# Fitting an antibody Fv to a helix and strand of HPr

The site on phosphocarrier protein HPr from Bacillota posed a problem of mixed chemistry. A helix rich in glutamate, glutamine and histidine lay beside a strand of alternating hydrophobic and polar residues, and a binder had to cover both while compensating for the water it displaced. All structures and binding outcomes here came from prediction, not measurement.

Target sequence: MIQFQVTVMVEGGLHARPAALLVNRAAQSQSKITLNKGDKQADGRSILGIMTLGVSQGDSLTVRVEGSDEEHVAEVIQQMFSHSL

Starting Fv: VH: EVQLQESGPSLVKPSQTLSLTCSVTGDVEGFLIWSWIRKFPGNKLEYMGYIFLNGNPFYHPSLKSRISITRDTSKNQHYLQLSSVTTEDTATYYCANLVRGYWGEGTLVTVSA VL: DIVLTQSPATLSVTPGDSVSLSCRASQSIFNNLHWYQQKSHESPRLLIKYASTLHSGIPSRFSGSGSGTDFTLSINSVETEDFGMYFCQQRLPQSSTFGGGTKLEIK

Predicted structure:
């Protein structure tokens, strides 16, 4: 299991388009991906769950990745938040 | 077996640009991040930055004005350029894939007049 | 930057002793703490990843523990080949850093 924190950089936060990018990446993965904003949690494969987190630009999220490809998936997600999210 | 090898000049004059090549051999399918690290005299390690498979770099903020990391996927090579060097840039330079635990042998670069 | 503080700076032991090396982070890094060994004139060798996962090919006498800010590398029954430098590293995005190192030497 890999856990890390990311900062949301995209203007408008994790609205429909950024959320869809993350969901699409999660769907290609064999790992369970979980996002937390404080006490709120979302499944990384749930676009509604992610959008309901209420994430704004500059917010921090905790990401948890657990599965057979967790190292690969964690690298990809960290890169996505560094450039696209 | 994956192997990494650094190459470039061992002596660079102050104010010049330090340029190094990392040559990679072996099967690197699924390797995403290629990093540069340097070791100063006194065993101090500094992470310099990386390049991601898609060509996006990351640079440590302390180096951001002077560093460039690029790649040539057709040659399996990654490049480090560090401009405006001083004697404080004297170090052993490594390329690595840190996640998979592969490091080059390192190359000592001395910055001296 | 996240500062990693390693202690002790030097640890002198006899082969067969069991030892623990400390790494402290200036803020929580969850389990993103990795341990390396570097012998003289060699490149760093990955020992432990994500605080406690033994890297492929590393002897089982090495183990790692901790989370958040406090981390430990343990060597059960030190062998003569284990003497050298040990570094901790965190690999969070945008701010990967190394500790100052612990020298494990024969005494």
């Amino acid at each position: 299991m890999i856990q890390f924190q990311v900062t949301v950089m995209v203007e408008g936060g994790l609205h429909a388009r950024p959320a869809a990018l993350l969901v699409n990446r999660a769907a290609q993965s064999q790992s369970k991906i979980t996002l937390n904003k404080g006490d709120k949690q979302a499944d990384g494969r749930s676009i509604l769950g992610i959008m309901t987190l209420g994430v704004s630009q500059g917010d921090s999220l905790t990401v948890r990745v657990e599965g057979s490809d967790e190292e690969h998936v964690a690298e990809v997600i960290q890169q996505m938040f560094s450039h696209s999210l | 077996e994956v192997q990494l090898q650094e190459s470039g000049p061992s002596l660079v004059k102050p104010s010049q640009t330090l340029s190094l090549t990392c040559s990679v051999t072996g099967d690197v399918e699924g390797f995403l991040i290629w990093s540069w690290i340097r070791k100063f005299p006194g065993n101090k390690l500094e992470y310099m930055g990386y390049i991601f498979l898609n060509g996006n770099p990351f640079y440590h903020p302390s180096l951001k004005s002077r560093i460039s990391i690029t790649r040539d996927t057709s040659k399996n090579q990654h490049y480090l350029q560090l401009s405006s060097v001083t004697t404080e840039d004297t170090a052993t330079y490594y390329c690595a894939n840190l996640v998979r635990g592969y490091w080059g042998e390192g190359t000592l670069v001395t910055v001296s007049a | 930057d996240i500062v990693l503080t390693q202690s002790p700076a030097t640890l002198s032991v006899t082969p067969g002793d069991s030892v623990s090396l400390s790494c402290r982070a200036s803020q929580s890094i969850f389990n993103n703490l990795h341990w390396y060994q570097q012998k003289s004139h060699e490149s760093p060798r990955l020992l432990i990843k994500y605080a406690s996962t033994l890297h492929s090919g590393i002897p089982s006498r090495f183990s790692g523990s901790g989370s958040g800010t406090d981390f430990t590398l343990s060597i059960n029954s030190v062998e003569t080949e284990d003497f050298g430098m040990y570094f901790c590293q965190q690999r969070l995005p945008q701010s990967s850093t190394f500790g100052g190192g612990t020298k494990l030497e024969i005494k």

HC and LC mark the binder's heavy and light chains, each numbered sequentially. Initially, HC Leu32, Ile33 and Val99 gathered around target Glu75, HC Tyr50 and Phe52 met target Gln79, and LC Lys49 formed a salt bridge with target Glu71. LC Phe30, Asn31 and Asn32 ran along the target's N-terminus and first strand. Each variant was made from the best design so far, the template.

## HC P57L and LC S28E

Pairing P57L in CDR-H2 with S28E in CDR-L1 gave a predicted gain, and both were carried forward. HC Pro57 had only grazed target His83, whereas leucine made a backbone hydrogen bond to it. LC position 28 had no steady contact before or after. Replacing proline frees a backbone amide, a plausible explanation, although neither mutation was tested alone.

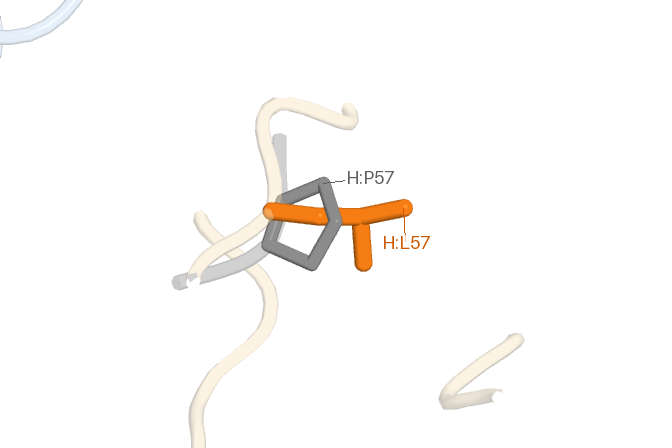
HC P57L is shown with no target residue close enough to draw, in the close-up colours of gray for old side chains, orange for new and blue for the target. These views use one predicted model apiece and draw its polar contacts as dashes; some don't hold up in repeat predictions, and the text doesn't count them.

## HC Y50V

HC Y50V underperformed the template in silico. This CDR-H2 tyrosine now lightly touched target His83, and valine made no steady contact. New packing appeared elsewhere, but hydrogen bonds from HC Leu57 to target His83 and from LC Asn32 to the target Gln3 backbone disappeared, suggesting that the ring helped seat the Fv.

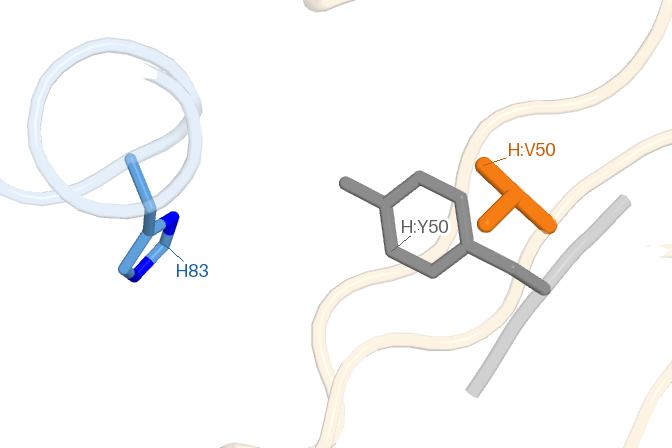
HC Y50V is shown with target His83.

## HC N56R, LC N31F and LC P93R

Together, HC N56R, LC N31F and LC P93R were expected to reduce affinity sharply. In the template, HC Asn56 rested against target His83, LC Asn31 bonded to the target Met1 backbone, and LC Pro93 brushed target Gln78. The variant could not be placed reliably, so crowding by the larger side chains remained a guess.

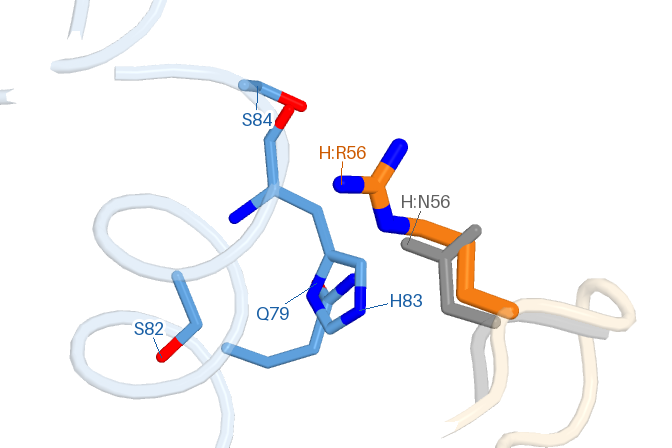
HC N56R is overlaid on the template pose beside target Gln79, Ser82, His83 and Ser84.

## HC F52S, LC F30T and LC Y50N

The combination of HC F52S, LC F30T and LC Y50N was predicted to destabilize the complex. It removed rings that had covered target Gln79, the first strand and Glu71. The Fv adopted another pose, with hydrogen bonds from HC Ser52 to target Glu71, LC Thr30 to target Gln28 and LC Asn50 to target Arg25. These apparently did not repay the lost packing.

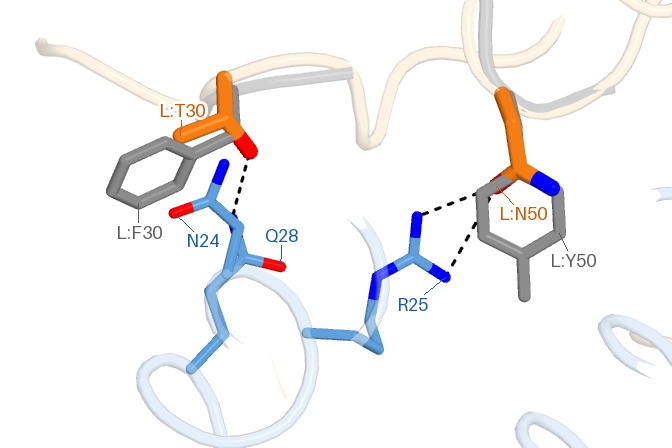
LC F30T and Y50N appear with target Asn24, Arg25 and Gln28, with the old binder laid onto the variant's pose.

## LC F30G

LC F30G produced a large predicted loss. The CDR-L1 phenylalanine had spread across target Gln3, Phe4, Gln5 and Thr62, while glycine only skimmed Gln3 and Phe4. LC Asn32 also lost its bond to the target Gln3 backbone. In this template, the ring seemed to hold the loop against the strand.

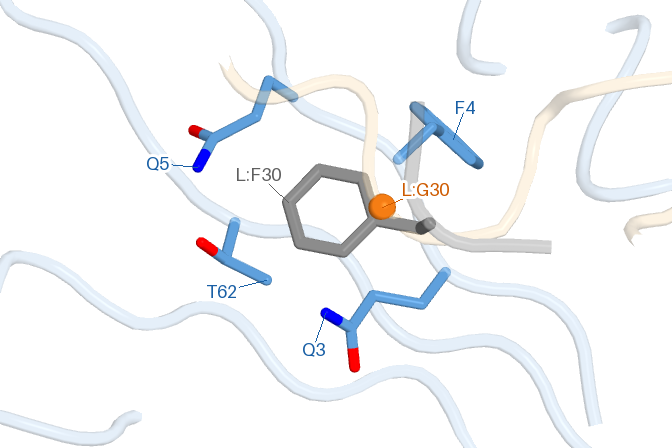
LC F30G is shown with target Gln3, Phe4, Gln5 and Thr62.

## LC F30L

With LC F30L, affinity was expected to fall, though less steeply than with glycine. Leucine still lay against target Gln3 and Phe4 but missed Gln5 and Thr62, and the bond between HC Leu57 and target His83 was lost. A smaller hydrophobe appeared to replace only part of the ring's contribution.

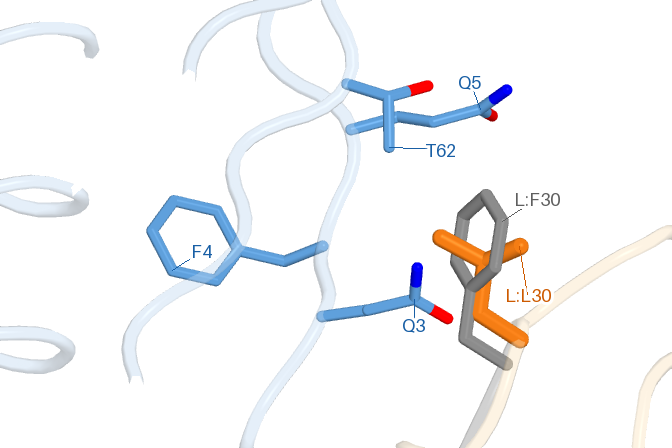
LC F30L appears beside target Gln3, Phe4, Gln5 and Thr62.

## HC V99A and LC N32R

The variant carrying HC V99A and LC N32R underperformed by a wide margin in silico. The CDR-H3 valine had leaned on target Glu75, and the CDR-L1 asparagine had bonded to the target Gln3 backbone. No dependable pose emerged to distinguish lost packing from difficulty accommodating arginine.

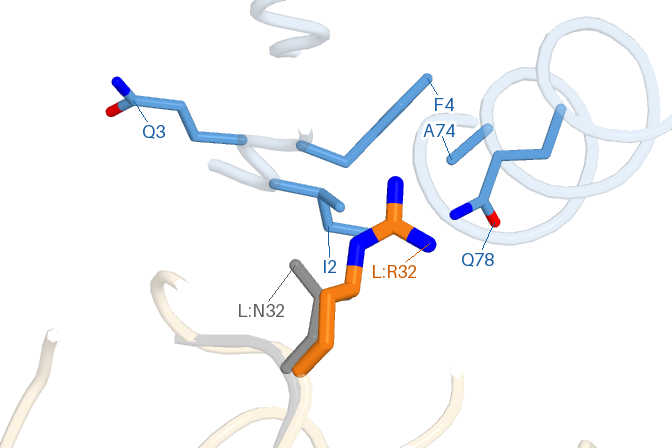
LC N32R is overlaid on the template pose among target Ile2, Gln3, Phe4, Ala74 and Gln78.

## HC Y50H, LC F30H and LC N31Q

HC Y50H, LC F30H and LC N31Q were jointly predicted to destabilize the complex severely. The original residues had supplied, respectively, a light touch on target His83, broad coverage of the strand and a bond to the target Met1 backbone. The new arrangement was too uncertain to interpret, and no single mutation could be blamed.

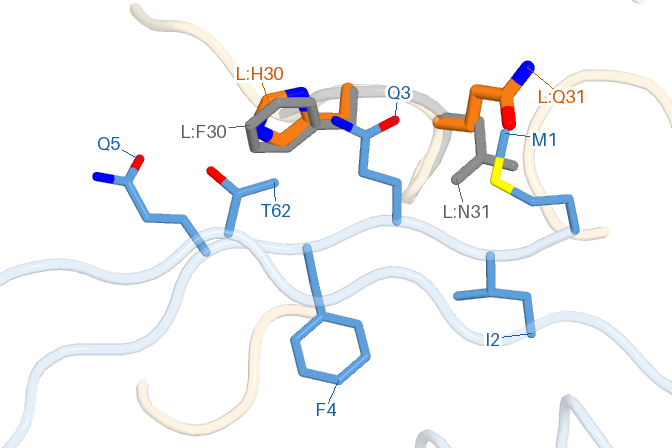
LC F30H and N31Q are overlaid on the template pose with target Met1 through Gln5 and Thr62.

## LC F30S

A large predicted loss followed LC F30S. The model settled on no trustworthy pose. As with glycine, the likely cause was removal of the ring's packing against the target strand with nothing else changed to compensate.

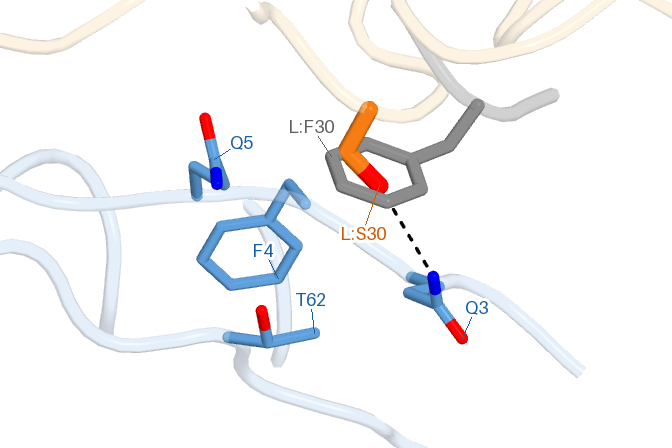
LC F30S is shown with target Gln3, Phe4, Gln5 and Thr62.

## HC L57R and LC N31Q

HC L57R with LC N31Q left predicted affinity about level, and the template stayed. Arginine kept the backbone bond to target His83, so that contact did not require leucine. LC Gln31 gave up the bond to target Met1 and merely grazed Gln3. New hydrogen bonds from HC Tyr50 to target His83 and from the LC Pro93 backbone to target Ser82 may have offset this.

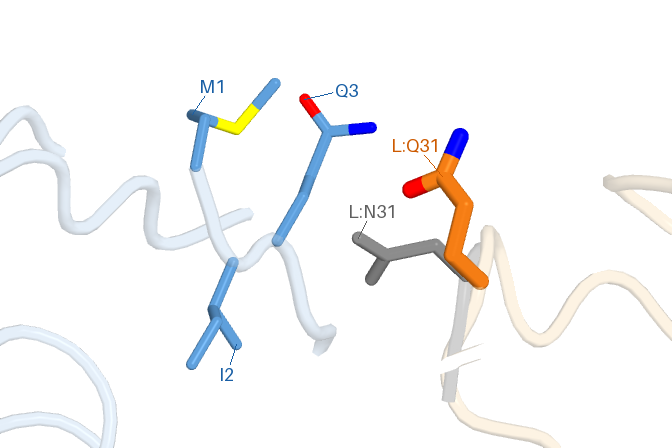
LC N31Q appears with target Met1, Ile2 and Gln3.

## HC G30N and HC F52T

The HC G30N and F52T variant roughly matched the template in silico and was not kept. HC position 30 stayed at the fringe of target His72, and threonine contacted target Gln79 as phenylalanine had. HC Tyr50 replaced HC Leu57 in bonding to target His83. A ring at HC position 52 thus seemed dispensable here.

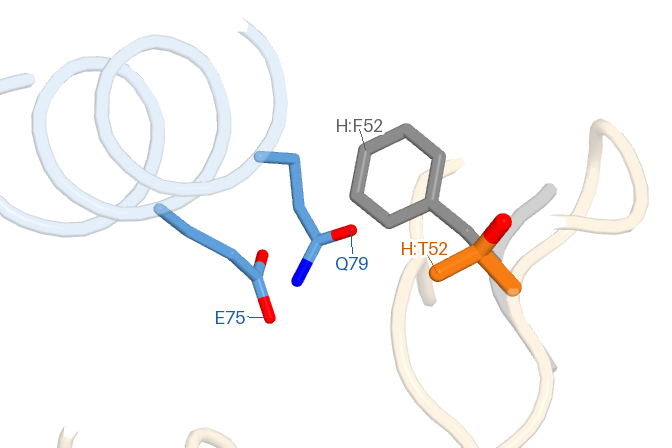
HC F52T is shown with target Glu75 and Gln79.

## HC I33T

HC I33T was expected to enhance affinity and entered the template. The CDR-H1 isoleucine had simply pressed against target Glu75, whereas threonine hydrogen-bonded to it through both side chain and backbone. Threonine keeps a branched shape while adding a hydroxyl, which probably suited a partly covered carboxylate better than hydrocarbon did.

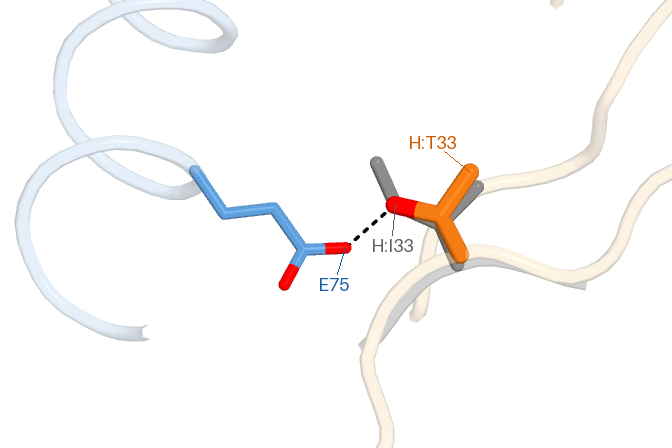
HC I33T appears beside target Glu75.

## LC F30G, LC L92N and LC S96N

The variant combining LC F30G, L92N and S96N outperformed the template in silico and replaced it. Glycine retained only a slight touch on target Gln3. In CDR-L3, position 92 went from no steady contact to brushing target Gln5 and Gln78, while position 96 remained without one.

LC Asn32 again lost its bond to target Gln3, but now LC Glu28 settled against target Gln5, LC Asn31 against target Ile2, and HC Tyr50 against target Gln79. Since F30G alone had been a large predicted loss, the new surroundings presumably let the loop reseat. Whether that depended on either new asparagine or on the inherited HC Thr33 was unresolved.

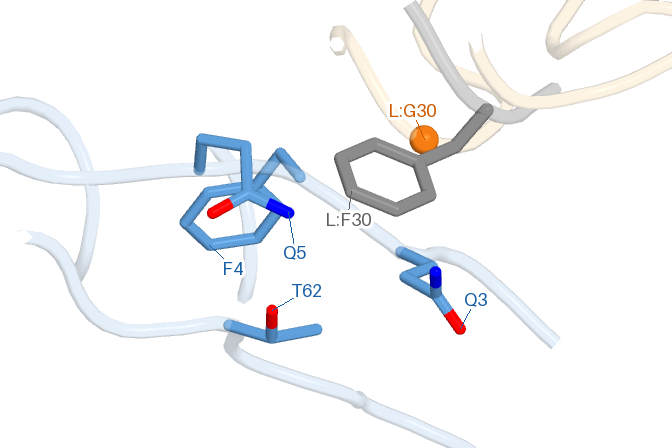
LC F30G is shown with target Gln3, Phe4, Gln5 and Thr62.

## HC F52W

HC F52W made no appreciable difference to predicted affinity and was not adopted. Tryptophan kept the contact with target Gln79 and extended over Glu75 and Val76. The contacts did not explain why this extra coverage earned nothing.

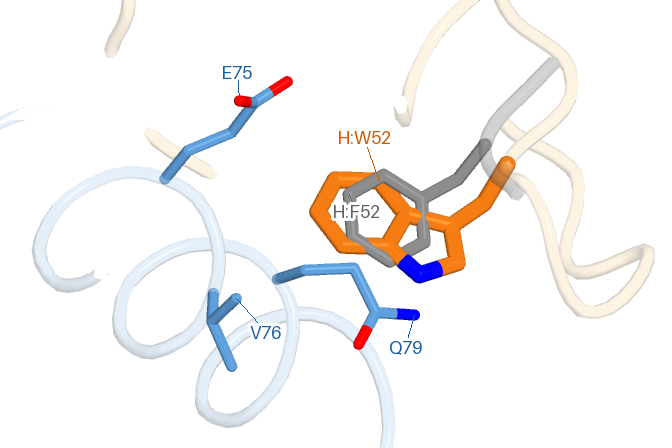
HC F52W appears with target Glu75, Val76 and Gln79.

## HC L32N, HC Y50T and LC N92T

Introducing HC L32N, HC Y50T and LC N92T caused a large predicted loss. HC position 32 exchanged packing against target His72 and Glu75 for a hydrogen bond to Glu75, while HC Thr33 lost its own, perhaps through competition. HC Thr50 kept none of tyrosine's bonds to target Gln79 and His83. LC position 92 remained peripheral, and although LC Pro93 gained packing, the LC Arg91 backbone released target Gln78. The helix contacts looked like the main casualty, but the mutations were not separated.

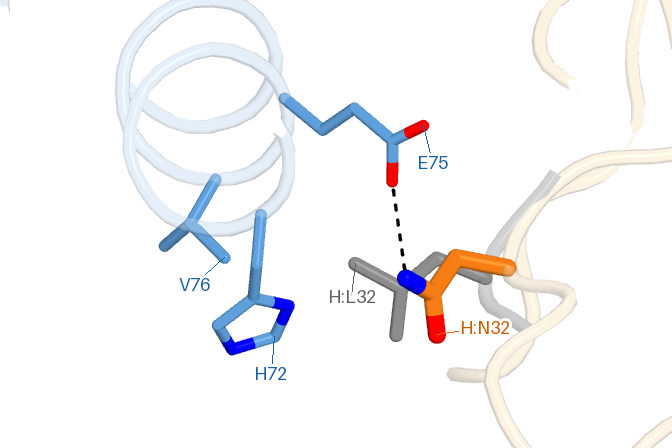
HC L32N is shown with target His72, Glu75 and Val76.

## LC N32D

LC N32D was predicted to destabilize the complex. Aspartate preserved the packing against target Phe4 and added a hydrogen bond to target Gln78. However, the LC Arg91 backbone lost its bond to that glutamine, and HC Tyr50 disengaged from target Gln79. The carboxylate may have diverted target Gln78 from a more useful arrangement.

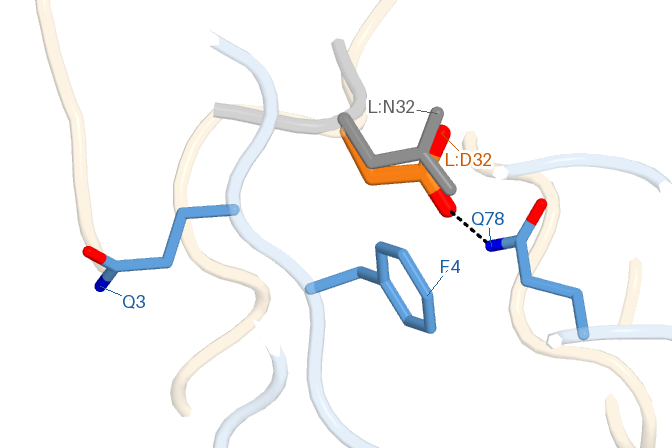
LC N32D appears with target Gln3, Phe4 and Gln78.

## LC E28Y and LC Y50N

LC E28Y together with LC Y50N was expected to reduce affinity greatly. The glutamate had lain against target Gln5 and the CDR-L2 tyrosine against target Ile2 and Glu71, but neither replacement held a steady contact. LC Lys49 also lost its packing with target Glu71, and LC Arg91 its bond to target Gln78. Removing a ring that bridged strand and helix was a plausible cause, though Y50N was never tested alone.

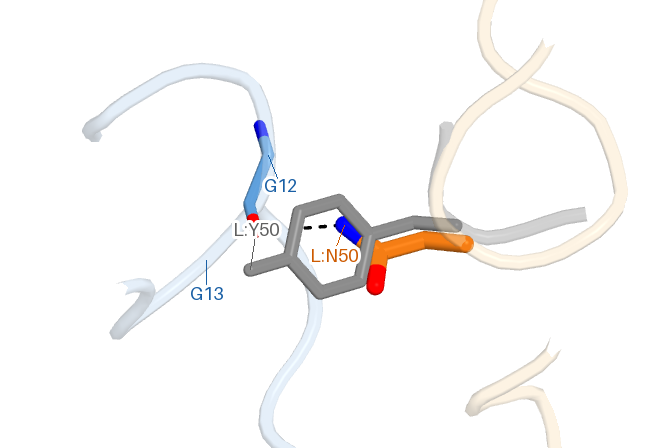
LC Y50N appears with target Gly12 and Gly13, with the old binder laid onto the variant's pose.

## The final design and what the site favored

The best design was the template formed by adding LC F30G, L92N and S96N to HC P57L, HC I33T and LC S28E. It far outperformed the starting Fv in silico, with a confidently modelled interface.

Final Fv: VH: EVQLQESGPSLVKPSQTLSLTCSVTGDVEGFLTWSWIRKFPGNKLEYMGYIFLNGNLFYHPSLKSRISITRDTSKNQHYLQLSSVTTEDTATYYCANLVRGYWGEGTLVTVSA VL: DIVLTQSPATLSVTPGDSVSLSCRASQEIGNNLHWYQQKSHESPRLLIKYASTLHSGIPSRFSGSGSGTDFTLSINSVETEDFGMYFCQQRNPQSNTFGGGTKLEIK

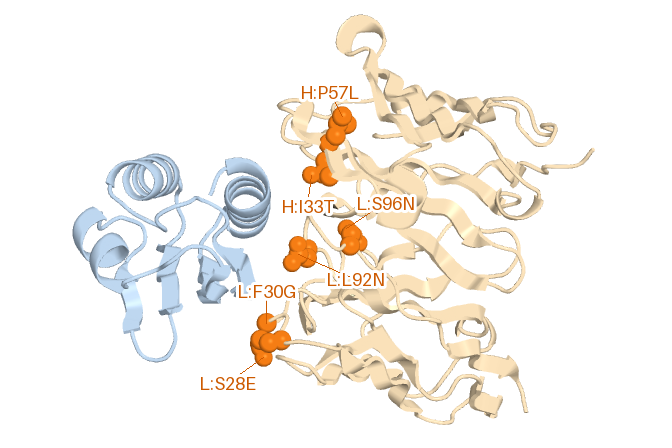
The final complex shows the target in pale blue, the binder in pale orange and side chains that differ from the start as orange spheres.

Along the helix, the predictions favored hydrogen-bond partners set among packing residues. The clearest case was a small hydroxyl side chain at HC position 33 for target Glu75, flanked by hydrophobic HC Leu32 and Val99. HC Tyr50 had the reach to bond to target Gln79 and His83, supported by HC Asn56, while HC position 52 tolerated both threonine and tryptophan. The LC Arg91 backbone, LC Pro93 and LC Gln94 covered target Gln78 and Ser82.

Toward the strand, the favored design kept positively charged LC Lys49 at target Glu71, aromatic LC Tyr50 across target Ile2 and Glu71, and neutral amides at LC positions 31 and 32 for the target's N-terminal backbone and Phe4. LC position 30 preferred phenylalanine when changed alone and accepted glycine only alongside other mutations, with LC Glu28 then covering target Gln5.

The predictions argued against shortening HC Tyr50 or charging LC position 32 and, less directly, against removing LC Tyr50 or enlarging several interface residues at once. They also gave no reward for a new hydrogen bond that displaced an existing one at target Glu75 or Gln78.